Scientist: The target is a response regulator from Desulfovibrionaceae: MFLGIWLGACQVQHSVLILDDEERICETLEDYLVDMGHHVVSCGDGAAALEALRANNFTLAIVDLRLPGIDGNTFIKQASLLRPELRYIIHTGSLEYASGNVEQELVGGRIMAVLSKPVERMQDFSDILDLIGRAK

The starting nanobody, numbered sequentially along its chain, is: QVQLQESGGGLVQPGGSLRLSCAASGSISRISIMGWYRQAPGKQREPVAISSFGGGPHYAEPVKGRFTISRDNAQNKVYLQMNSLKPEDTAVYYCWLNDPARLGVSWGQGTQVTVSS

Colleague: All structures and binding effects here are model predictions, so experiments might show something different.

Scientist: What happens with I33->M/V105->Y in the binder?

Colleague: The pair is predicted to be very harmful. Originally, I33 in CDR1 rests on target A113, and V105 in CDR3 on target V107. The candidate has no reliable bound arrangement, perhaps because one or both longer side chains lack room.

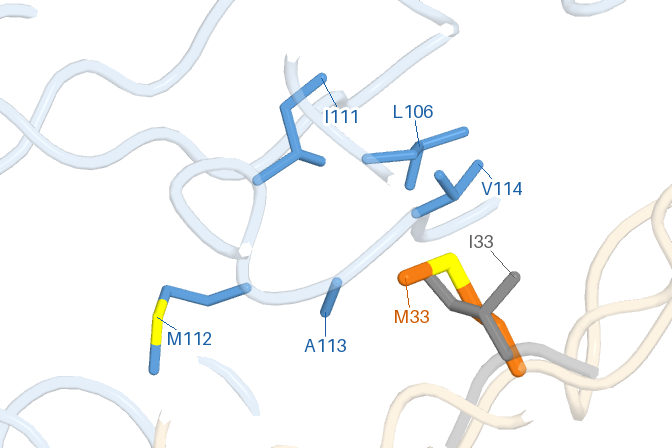
Binder I33->M near target A113, with the old side chain gray, the new one orange and target residues blue. Only one of the repeated predictions is pictured each time, with dashes for its possible hydrogen bonds; the text follows the consensus of the predictions, so the two can differ.

Scientist: How about G54->V/P100->I?

Colleague: That is predicted to be harmful. In CDR2, G54's backbone hydrogen bond to target S116 gives way to valine packing against target D124 and I128. Position 100 still touches target M112, but the binder shifts and its R30 loses a salt bridge to target D124. Either replacement could be responsible.

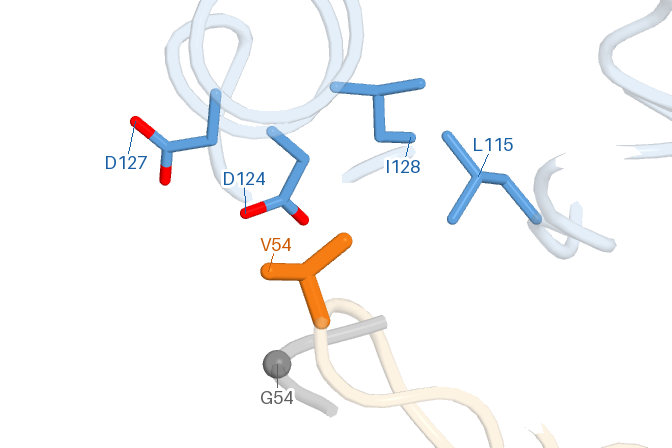
Binder G54->V near target D124 and I128, with the old binder overlaid on the new pose.

Scientist: And G55->F/L103->P?

Colleague: The prediction is harmful here too. Where glycine only grazes the target, F55 covers a patch including target L95, V114 and S116. However, proline gives up L103's contacts with target M112 and A135, and binder H58 leaves target L95 and A98. Those losses may outweigh the gain.

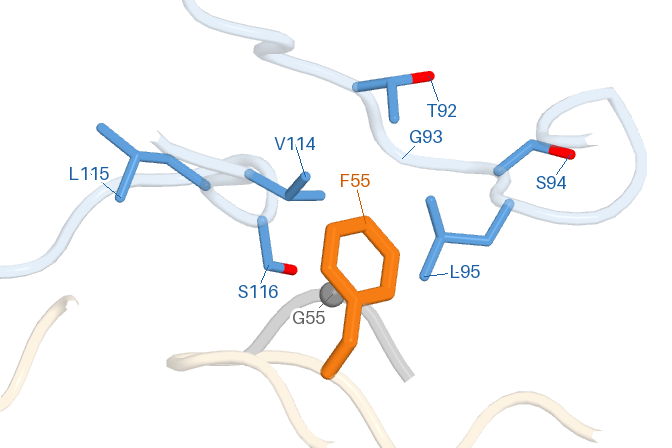
Binder G55->F beside target T92, L95, V114 and S116.

Scientist: What does R30->K/L103->T do?

Colleague: It is predicted to be harmful. Lysine loses R30's salt bridge to target D124 while staying near the positive target R121, plausibly keeping the repulsion without the attraction. T103 touches target K136 instead of M112 and A135. The two effects can't be separated.

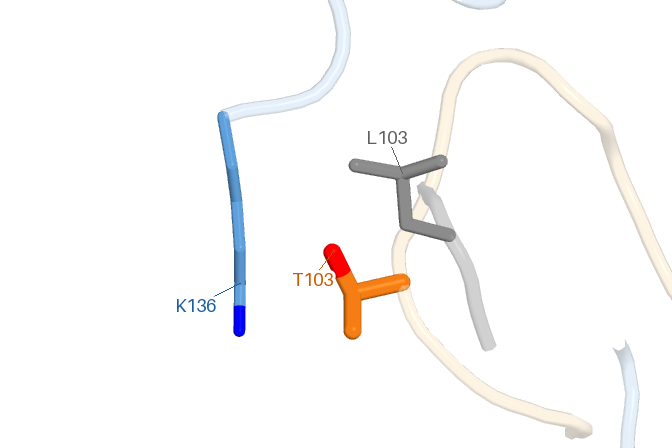
Binder L103->T near target K136, with the old binder overlaid on the new pose.

Scientist: What about P57->S?

Colleague: This replacement is predicted to be harmless but neutral, so the incumbent stays. Proline brushes target L95, and serine brushes target L95 and E96. Binder G54 and H58 each lose a hydrogen bond without evident cost.

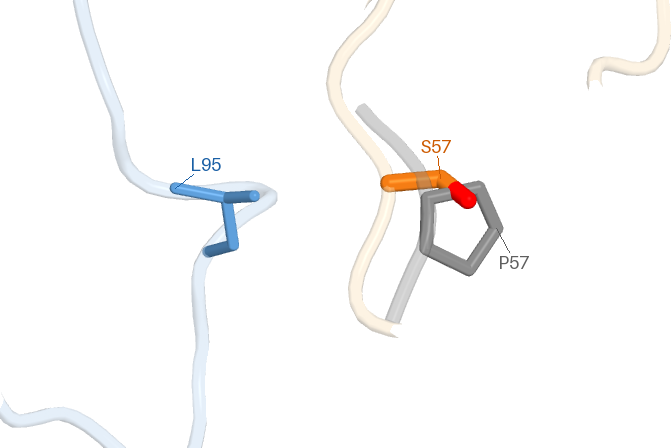
Binder P57->S next to target L95.

Scientist: How does G55->L fare?

Colleague: It is predicted to be helpful, and this candidate becomes the incumbent. Leucine settles against target L95, A98, S99 and V114, a patch glycine hardly reaches. Burying that largely nonpolar surface probably outweighs the hydrogen bonds lost at binder Y37, G54 and H58.

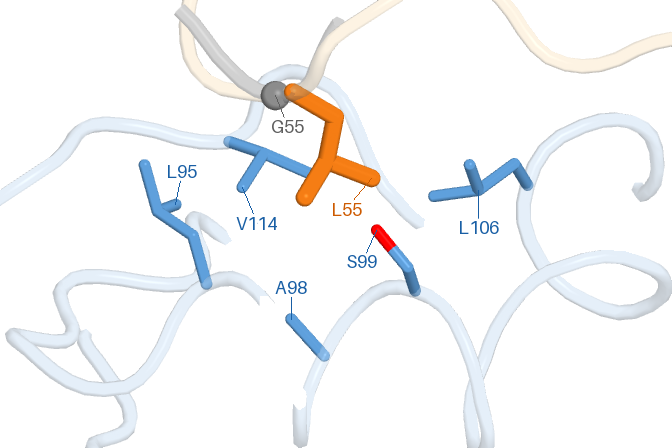
Binder G55->L near target L95, A98 and V114, with the old binder overlaid on the new pose.

Scientist: With L55 in place, what about G54->W?

Colleague: A very harmful effect is predicted. In the incumbent, G54 makes a backbone-to-backbone hydrogen bond with V114 on a target strand. Tryptophan yields no dependable pose, suggesting that the chains lie too close for its rings.

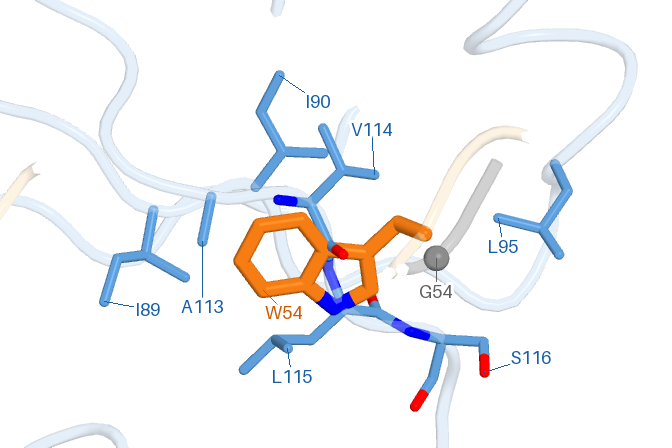
Binder G54->W overlaid on the incumbent's pose, near target I90, V114 and L115.

Scientist: And A101->V?

Colleague: That is predicted to be very harmful. A101 in CDR3 only skims target R87, L131 and A135, yet valine leaves no convincing complex. Such light contacts don't explain so large an effect.

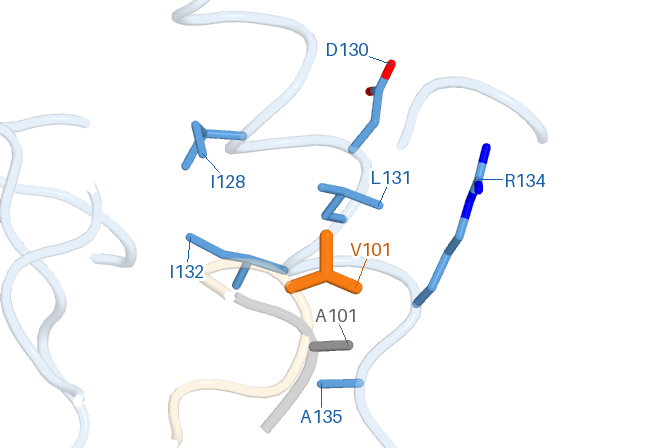
Binder A101->V overlaid on the incumbent's pose, near target L131 and A135.

Scientist: What comes of I28->W/I31->H in CDR1?

Colleague: Together they are predicted to be very harmful. I28 grazes target L131, while tryptophan finds no lasting partner. I31 lies against target A113, L115, D124 and I128; histidine keeps the latter two and hydrogen-bonds to D124. The binder shifts and loses the bond from its G54 to target V114. Histidine may be too polar here, though tryptophan could share the blame.

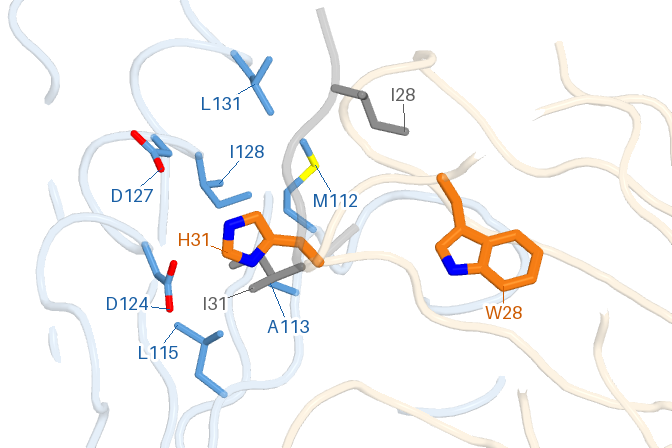
Binder I28->W/I31->H with target L115, D124, I128 and L131.

Scientist: How about G54->L?

Colleague: It too is predicted to be very harmful. Glycine's backbone pairing with target V114 gives way to no trustworthy pose at all. Alongside the valine and tryptophan candidates, this suggests that position 54 has little room for a side chain.

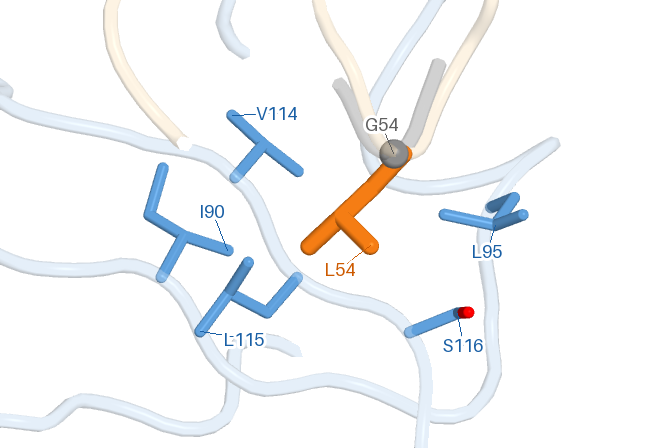
Binder G54->L overlaid on the incumbent's pose, near target V114, L115 and S116.

Scientist: What does D99->F do?

Colleague: The predicted effect is very harmful. D99 scarcely meets target M112, and phenylalanine makes no stable contact. The binder moves, pulling its I31 off target A113, L115 and D124. Aspartate may therefore matter indirectly, by shaping CDR3.

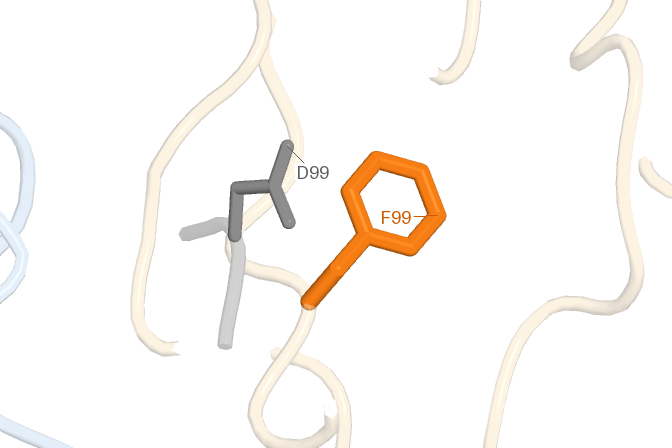
Binder D99->F, with the old binder overlaid on the new pose and no target residue close enough to draw.

Scientist: And N98->Y?

Colleague: Tyrosine there is predicted to be very harmful. N98 hydrogen-bonds to the backbone of target L106, G109 and I111, whereas the candidate has no credible docking arrangement. A bulky ring probably cannot reproduce the bonds of a compact amide.

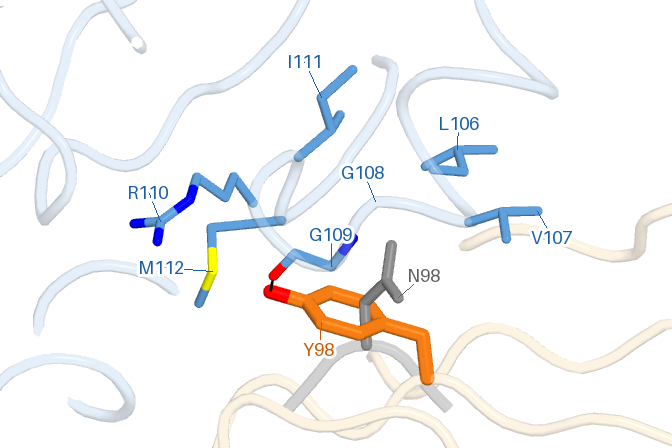
Binder N98->Y beside target L106, G109 and I111.

Scientist: What about I31->F/F53->Y?

Colleague: This pair is predicted to be helpful, and both join L55 in the incumbent. F31 gives up target A113, keeps L115, D124 and I128, and extends along the target helix to D127 and L131. Y53 rests on target L115 as phenylalanine does. Binder R30 gains a salt bridge to target D127, although binder G54 loses its backbone bond. Broader coverage of the helix may explain the gain, but neither replacement is tested alone.

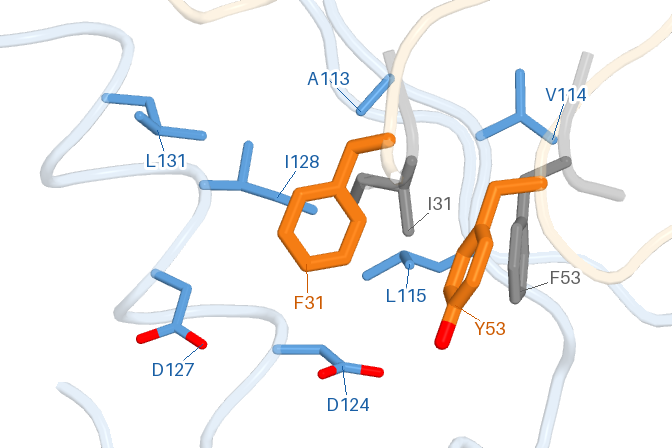
Binder I31->F/F53->Y with target L115, D124, D127, I128 and L131.

Scientist: How does S52->T turn out?

Colleague: Threonine is predicted to be helpful and is carried into the incumbent. Like serine, it touches target V114. Nearby, binder G54 regains its backbone bond to that valine, while binder Y53 reaches target D124 and binder L55 reaches target T92. The branched side chain may steady CDR2 against the strand.

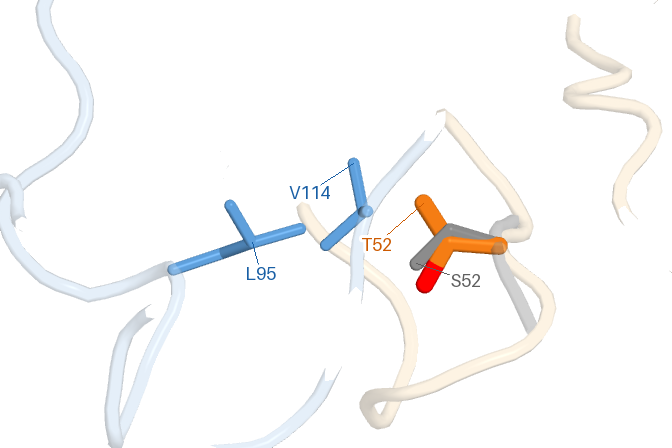
Binder S52->T near target L95 and V114.

Scientist: What happens with P100->R?

Colleague: It is predicted to be very harmful. P100 nestles against target M112, I128 and L131, with a backbone hydrogen bond to target I132. Of these partners, arginine keeps only M112, adding a bond to its backbone. A long, charged side chain seems ill suited to this hydrophobic patch.

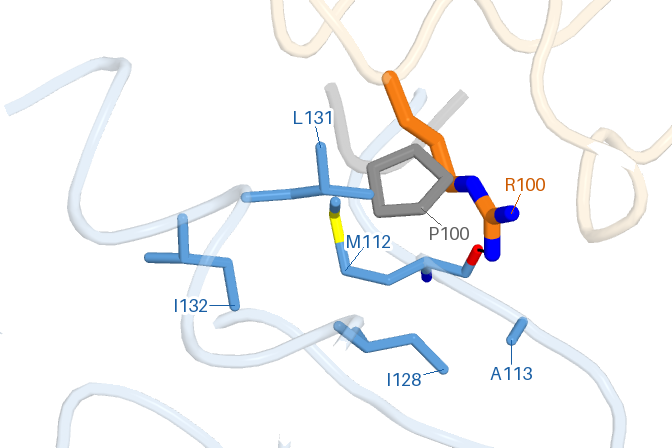
Binder P100->R near target M112, I128, L131 and I132.

Scientist: And P100->K?

Colleague: Again the prediction is very harmful. Lysine touches target M112 and bonds to the backbone of target G109, but abandons proline's contacts with the helix. Binder R30 also loses its salt bridge to target D127. As with arginine, a new hydrogen bond apparently cannot make up for proline's nonpolar fit or rigidity.

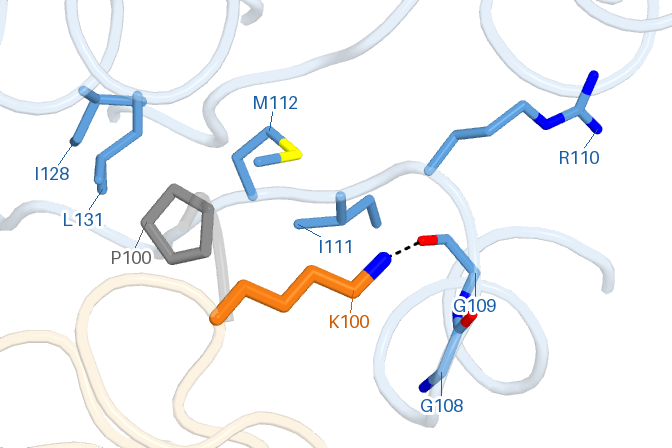
Binder P100->K near target G109, M112, I128 and L131.

Scientist: What does D99->N do?

Colleague: The replacement is predicted to be harmful. Both side chains merely brush target M112, so direct contacts don't explain it. Elsewhere, binder P47 loses target E103, and binder L55 loses target T92 and G93. An indirect role for aspartate would fit both this and the phenylalanine result.

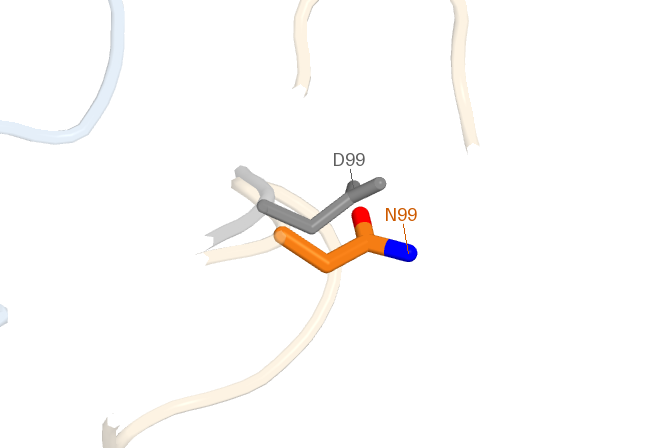
Binder D99->N, with no target residue close enough to draw.

Scientist: Which design is best overall?

Colleague: The incumbent with I31->F/S52->T/F53->Y/G55->L is predicted to be far better than the start, and its interface is modelled with confidence. Its sequence is: QVQLQESGGGLVQPGGSLRLSCAASGSISRFSIMGWYRQAPGKQREPVAISTYGLGPHYAEPVKGRFTISRDNAQNKVYLQMNSLKPEDTAVYYCWLNDPARLGVSWGQGTQVTVSS

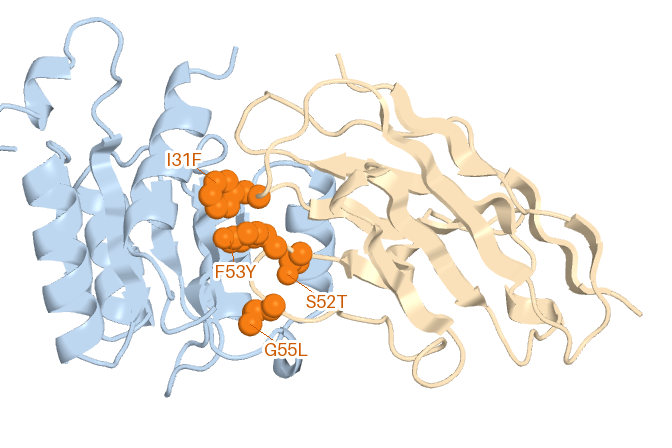
The final complex, with the target pale blue, the binder pale orange and side chains that differ from the start as orange spheres.

Scientist: So what does this target want from a binder?

Colleague: The predictions favor nonpolar packing around close backbone hydrogen bonds. In CDR2, that means threonine at 52 against target V114, glycine at 54 pairing with that strand, and leucine at 55 over target L95. They favor the aromatic pair F31 and Y53 against target L115 and the helix from D124 to L131, with binder R30 bridging to target D124 and D127.

In CDR3, they favor the small amide of N98 for the target backbone at G109 and I111, and compact P100 against target M112, I128 and L131. Binder I33, Y37, I50, W96 and W107 supply hydrophobic cover for target L106 and V107, while binder H58 hydrogen-bonds to target E103.

They argue against bulk at binder positions 54, 98 and 101, long positive side chains at 100, and replacing D99, even though it hardly meets the target.